How does a small protein hold on to a surface where greasy helical side chains lie beside loops rich in acidic residues and backbone polar groups? That is the problem posed by this site on an alpha/beta hydrolase fold-3 domain-containing protein from Dothideomycetes. All structures and binding changes here come from a computational model of the interface, not from measurement.

Target: MANKGFAKPWLEFEEELGERILLNPPISNMAEQFMRYGGLMASRYTFPEPDLSVKTEDTTTSHGIKVRIYTPDGYTGGKPVCMYYHGGGWAMGDVNGDDPYSRAISKAGGIVVVSVEYGLAPDNKYQGLMDECFNALQWALDNSKRLNTTEGKFLTAGLSAGGQLAFAVALRARDASIDGLVGVVALIPVTVHPDGVPEKLQSGYTAMEEHDQHTVNTAGAMRDFWKAFGAPPTDTYGSPLLHPGIKDLKKVYMAVAGHDTLRDDGVLMNKMLEDARVPVKFDFYDGYPHFFFAWPSPKLAEPQKQFMNNLAEGVKYVLAE

Starting 63-residue minibinder: MRGAPVRVNMKPGERYYFAKFLAQFARFFESPDDLLSAFDLTPEEYEELRKLLEELVEEKRRR

Co-folded model of the target and the binder:
């Protein structure tokens, strides 16, 4: 049986599980499938306990958007605020699902993280969803005294679809002349609509086809998520790879999974940022699919540890002057 | 086929976290009962998860 270049820990996990984790459209079926996978994980494994050295508070912004505020033990103030945007293809997920990453960022950076419960597609489409994410940034900046953060200083972070939001919010702030961005933390991010890839970059955009059946976010799943989100393929916020302002993103940490339909989203974004002389710390997880670090199997313990350690170093990189 | 119901062996303290995970999917199902039909649950597990799910879904709807 061909291993298709998968990392050994991933093959051992698939053998242990007895199946490959794949989502198939439509979104309702994908939600049911992901729910089933979560049930299988809960039945077989112990999820890690939350890191309680980071405290949380749930509140609602002045714009009516729920957020969770993460504050690390020993926090004395005077740091940028980090906006966090969760994954789930704009149509699934919530603040709870990405809680471990928000805690890790808060702890590693010694910073306040504001994780945004944005309204989900298709009920909340591209324009409304983006506005909620941007308005949450505005709320955090307007509330720096309440949050005990440095006035006007911020970074954005996100995972998968939330990685697209992290780039988009930073770029929208730049376009609105909101100074003070210190950087972006993008974990296995979406950066471009498959139909929006410029001709010159198409030769480097092969992962969507190559890894279609290797990763939870199949090509069909990704296309259905984009359809529900409703961003036009060449819109430069929806597809931040296309935005001319990426040159102004200060510092970027990016994690990319090699056996992912989104591999080239990350690889191409890294290239564009390097060409624009933006400092980038880039971690590539060869042979691992999308979201590999989230499944609590002991077979995956070492790559999960590596991912979380690298995330911590990436946050420190972005925050370093 | 949706597939056979998934058996989930949860300790009592783990049921709240599982219910939080399930709550994000509630909008894709007609009812908590429809959602929970995907799992092979004891009557005690079912009643606790159903109650927790209803509370969490109501909490998410408030803004």

Mutations are always in the binder. Each mutant is compared with its parent, the best design so far, which stays in place unless a mutant improves on it.

## Positions 27 and 28

Binder R27 forms a salt bridge with target D123 and hydrogen-bonds to the A91 and A121 backbones; binder F28 rests on target I27, S28, A31 and M92. Do R to F at position 27 and F to D at position 28 give the target a stronger partner?

Result: No, a far weaker one is predicted. The mutant cannot be placed reliably. Losing polar anchors while putting charge against a greasy patch is a plausible cause.

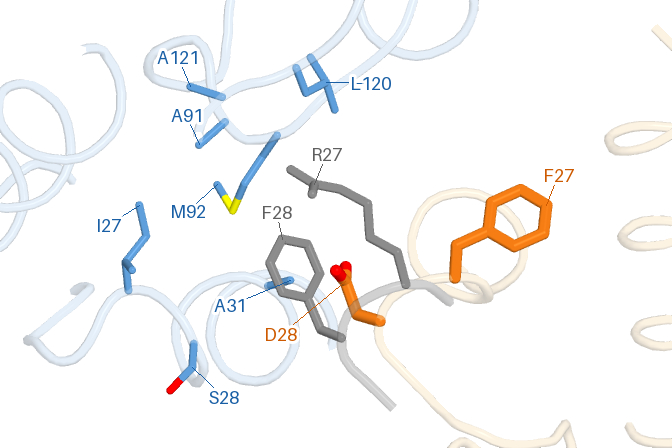
R to F at position 27 and F to D at position 28, with old side chains gray, new ones orange, and target residues including I27, M92 and L120 blue. In every panel, a dashed line is a polar contact in that particular model; the text counts only contacts that most of the models share.

## Positions 20 and 62

Binder K20 touches target N96 near the like-charged R68, and binder R62 grazes target K66. Does binding get worse or better with K to S at position 20 and R to D at position 62?

Result: Most likely neither, by prediction. S20 hydrogen-bonds to target N96, perhaps offsetting packing lost elsewhere, and D62 makes no lasting contact.

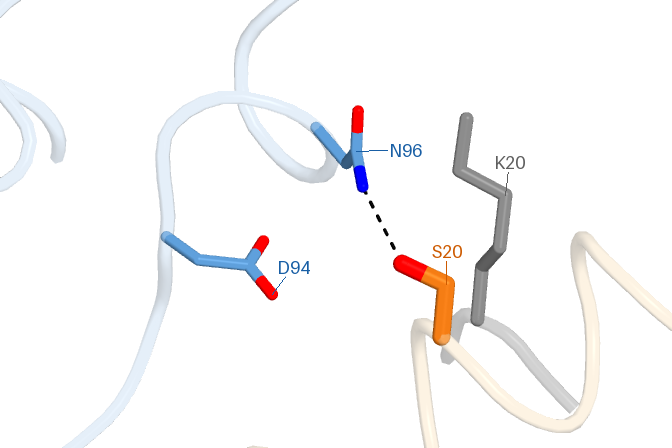
K to S at position 20, beside target D94 and N96.

## Positions 8, 17 and 20

Binder V8 lies against target G39, A42 and S43, binder Y17 has no stable partner, and binder K20 sits near target N96 and R68. What is the effect on affinity of V to P at position 8, Y to R at position 17 and K to E at position 20?

Result: Positive in the model, and this mutant becomes the parent. R17 forms a salt bridge with target E49 and hydrogen-bonds to the P48 backbone, while binder P8 and E20 make only light contact. The new bonds and relief of charge repulsion may both contribute.

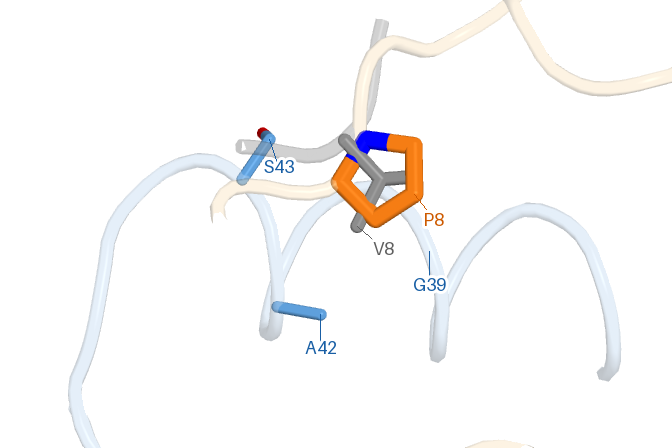
V to P at position 8, beside target G39, A42 and S43.

## Positions 38 and 39

Where the binder's second helix ends, A38 brushes target M35 and F39 leans on it. Do A to R at position 38 and F to Y at position 39 make a stronger partner?

Result: Yes, a stronger one is predicted, and both mutations are kept. Both residues contact target M35; R38 adds a salt bridge to target E32, and Y39 a hydrogen bond to the M35 backbone. Polar bonds around a hydrophobic contact probably reinforce it.

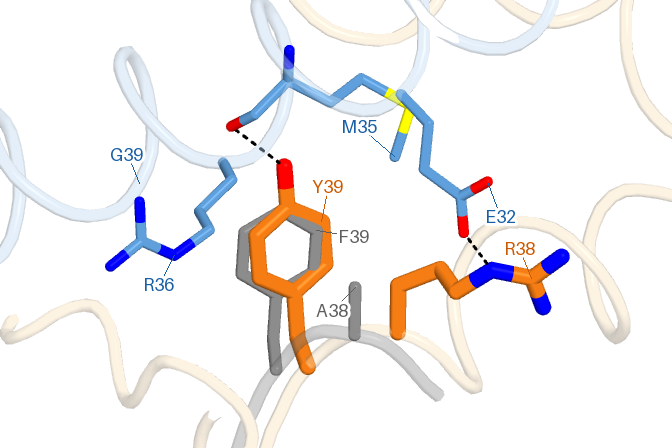
A to R at position 38 and F to Y at position 39, near target E32 and M35.

## Positions 6 and 16

Binder V6, in a loop, touches target G39 and L40, while binder Y16 makes no lasting contact. Is binding worse or better with V to I at position 6 and Y to K at position 16?

Result: Most likely neither, as modelled. I6 keeps those contacts and also reaches target R36, while K16 stays unengaged. The loop seems to tolerate a slightly larger hydrophobic residue.

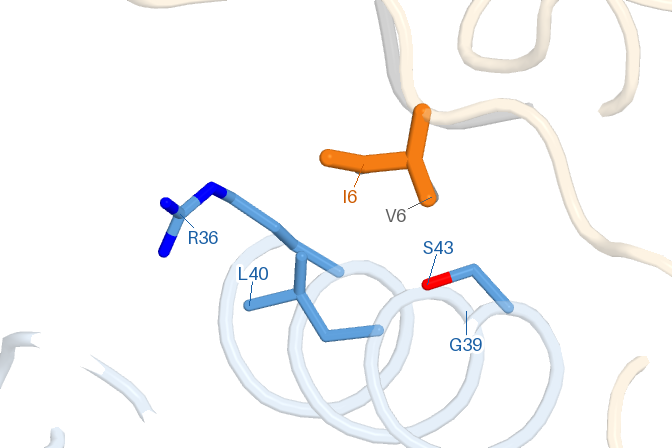
V to I at position 6, beside target R36, G39 and L40.

## Positions 6 and 9

Binder V6 meets target G39 and L40, and binder N9 meets target S43. Is the effect of V to H at position 6 and N to S at position 9 positive, negative or null?

Result: Negative for computed affinity. H6 only skims target S43 and S9 loses contact, suggesting a loosened loop.

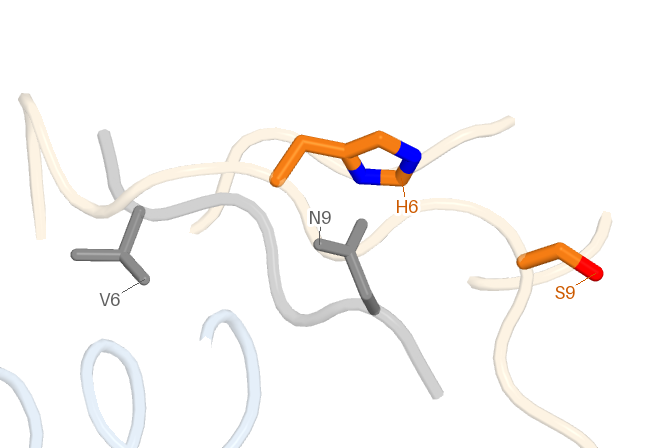
V to H at position 6 and N to S at position 9, with the old binder laid onto the new pose.

## Positions 18 and 20

In the binder's first helix, F18 covers target G39 and A42, and E20 touches target N96. Do F to R at position 18 and E to D at position 20 yield a stronger partner?

Result: No, a far weaker one is expected. R18 scarcely reaches target A42, and D20 hydrogen-bonds to target N96 but approaches the negative D94. Binder R17 also loses its bonds. Lost packing and charge repulsion could both matter.

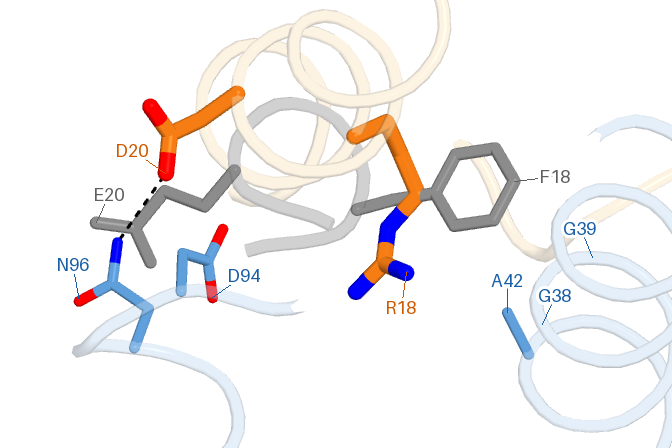
F to R at position 18 and E to D at position 20, near target G39, A42, D94 and N96.

## Positions 21 and 28

Binder F21 sits on target F34, M35 and G38, and binder F28 on target I27, A31 and M92. Does binding worsen or improve with F to L at position 21 and F to V at position 28?

Result: Most likely it worsens greatly, the model says. No dependable bound arrangement emerges; the smaller side chains may leave the hydrophobic face poorly covered.

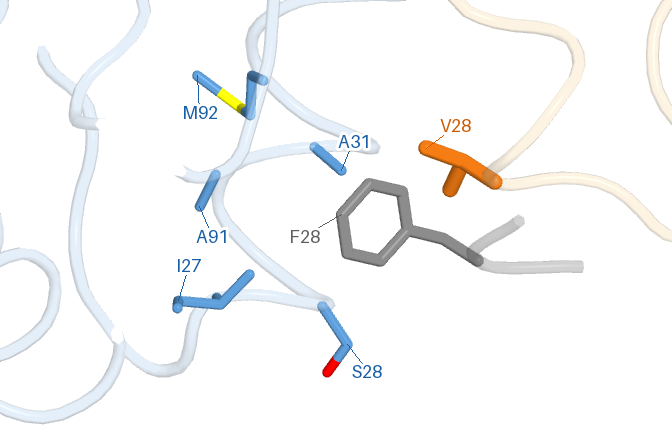
F to V at position 28, near target I27, A31 and M92.

## Positions 10 and 13

Neither M10 nor G13 of the binder holds a stable target contact. How do M to L at position 10 and G to S at position 13 affect affinity?

Result: Positively, by prediction, and both are carried forward. L10 just grazes target A42 and S13 has no lasting partner, so the contacts do not explain the gain.

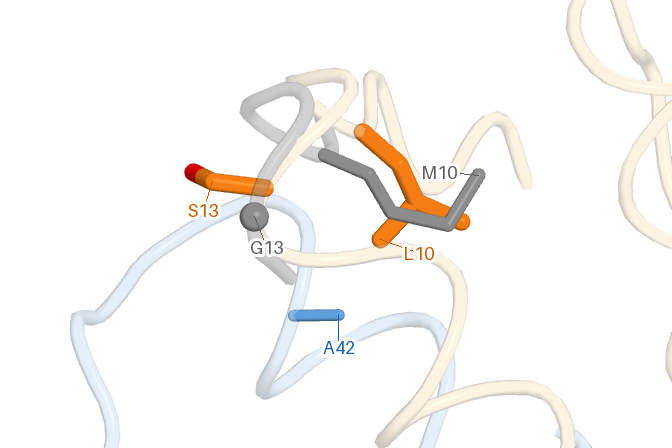
M to L at position 10 and G to S at position 13, with target A42.

## Positions 8 and 59

The backbone of binder P8 now hydrogen-bonds to that of target S43, and binder E59 has a backbone hydrogen bond with target K66. Do P to E at position 8 and E to D at position 59 make a stronger partner?

Result: No, a much weaker one in the model. D59 keeps its bond, but E8 disengages and binder V6 loses its packing, which points to a displaced loop.

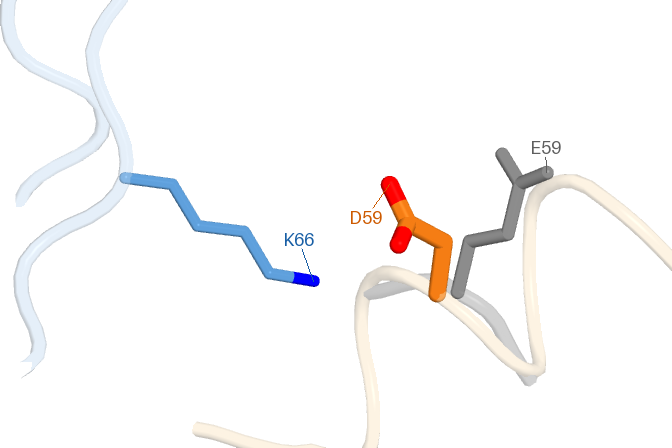
E to D at position 59, beside target K66.

## Positions 6 and 39

Binder V6 lies on target R36, G39 and L40, while binder Y39 touches and hydrogen-bonds to target M35. Is binding worse or better with V to Q at position 6 and Y to I at position 39?

Result: Far worse, most likely, as computed. Neither new residue keeps a stable contact. Glutamine may be too polar, and isoleucine lacks tyrosine's reach and hydroxyl.

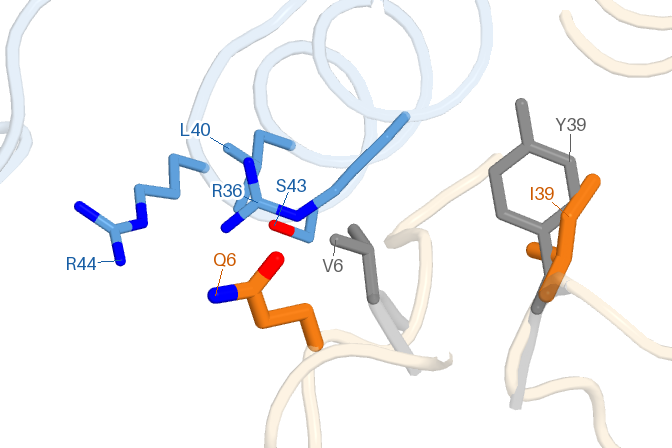
V to Q at position 6 and Y to I at position 39, with the old binder laid onto the new pose near target R36, L40, S43 and R44.

## Positions 25, 28 and 35

Binder F25 contacts target A31, F34, M35 and M92, binder F28 covers the adjoining patch, and binder L35 touches target M35. What is the effect of F to V at position 25, F to P at position 28 and L to D at position 35?

Result: Strongly negative for predicted affinity, with no trustworthy placement. Lost rings, a helix-disrupting proline and a charge beside methionine could each contribute.

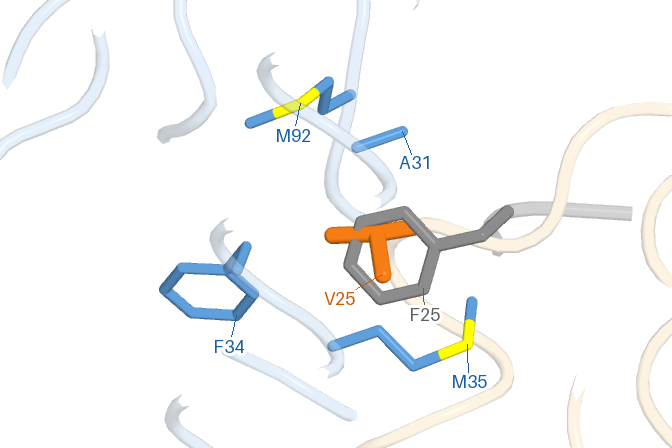
F to V at position 25, near target A31, F34, M35 and M92.

## Positions 18 and 25

Binder F18 rests on target G39 and A42, and binder F25 on the patch around target F34. Do F to V at position 18 and F to Y at position 25 give a stronger partner?

Result: No, a far weaker one is computed. V18 loses contact, while Y25 keeps the old ring's neighbours. Valine is probably too short, though burying tyrosine's hydroxyl may also cost something.

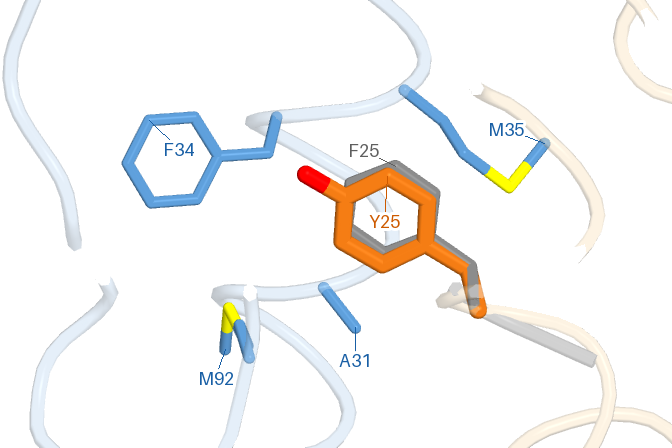
F to Y at position 25, near target A31, F34, M35 and M92.

## Positions 25, 59 and 60

Binder F25 occupies that same patch, E59 bonds to target K66, and K60 forms salt bridges with target D94 and E117. Does binding get worse or better with F to I at position 25, E to D at position 59 and K to Q at position 60?

Result: Much worse, most likely, by prediction. I25 retains its neighbours, but D59 and Q60 merely brush the target, and binder Q24 loses its hydrogen bond to target G93. The missing salt bridges are a plausible cause, though no mutation is isolated.

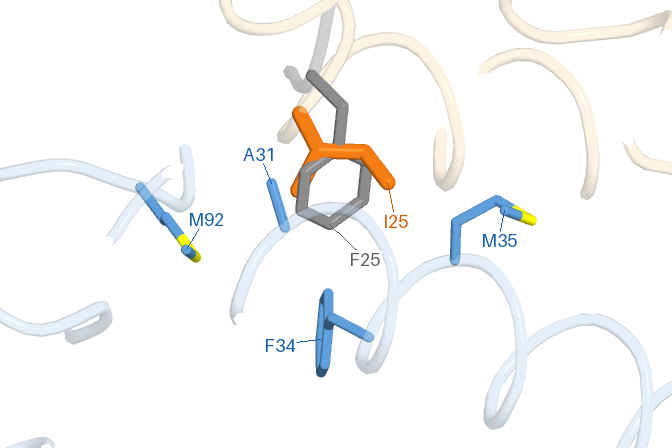
F to I at position 25, near target A31, F34, M35 and M92.

## Positions 6 and 21

Binder V6 touches target R36, G39 and L40, and binder F21 spans target F34, M35 and G38. Is the effect of V to I at position 6 and F to L at position 21 positive, negative or null?

Result: Strongly negative for modelled affinity. I6 keeps its contacts, but L21 retains only target G38. Since I6 is tolerated in an earlier mutant, the lost ring is the likelier cause.

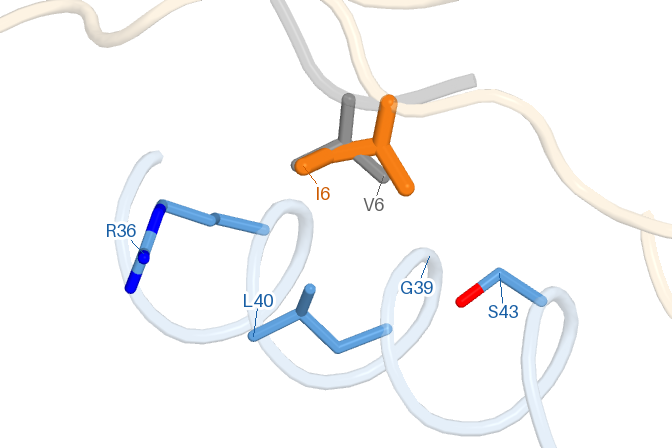
V to I at position 6, beside target R36, G39 and L40.

## What does this target want?

The best design carries P8, L10, S13, R17, E20, R38 and Y39, and is predicted to bind far better than the start.

Final design: MRGAPVRPNLKPSERYRFAEFLAQFARFFESPDDLLSRYDLTPEEYEELRKLLEELVEEKRRR

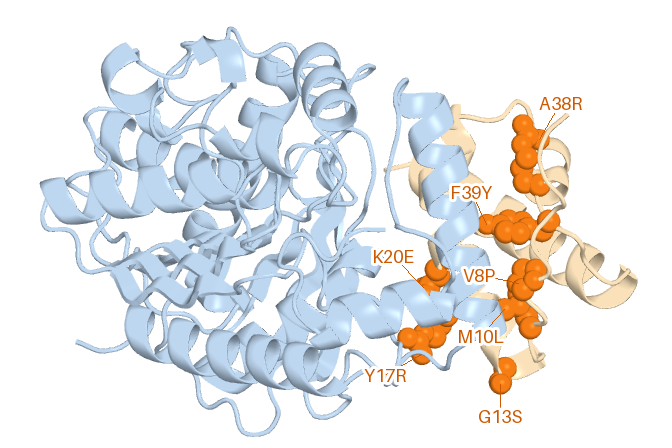
The final complex, with the target pale blue, the binder pale orange, and side chains that differ from the start as orange spheres.

The predictions favor phenylalanines at binder positions 18, 21, 25 and 28, covering the target's helical face from I27 to A42, along with M92. Every mutant that alters one fares far worse, although each also carries other mutations. Binder L22, F29, L35 and Y39 complete the enclosure of target M35.

Around this core, they favor complementary charges: binder R17 with target E49, R27 with target D123, R38 with target E32, and K60 with target D94 and E117. The binder's first loop does well with valine or isoleucine at position 6 and proline at position 8. The changes to avoid, on these predictions, are shrinking the aromatic side chains, putting charge on the hydrophobic face, removing the surrounding salt bridges, and making position 6 or 8 polar.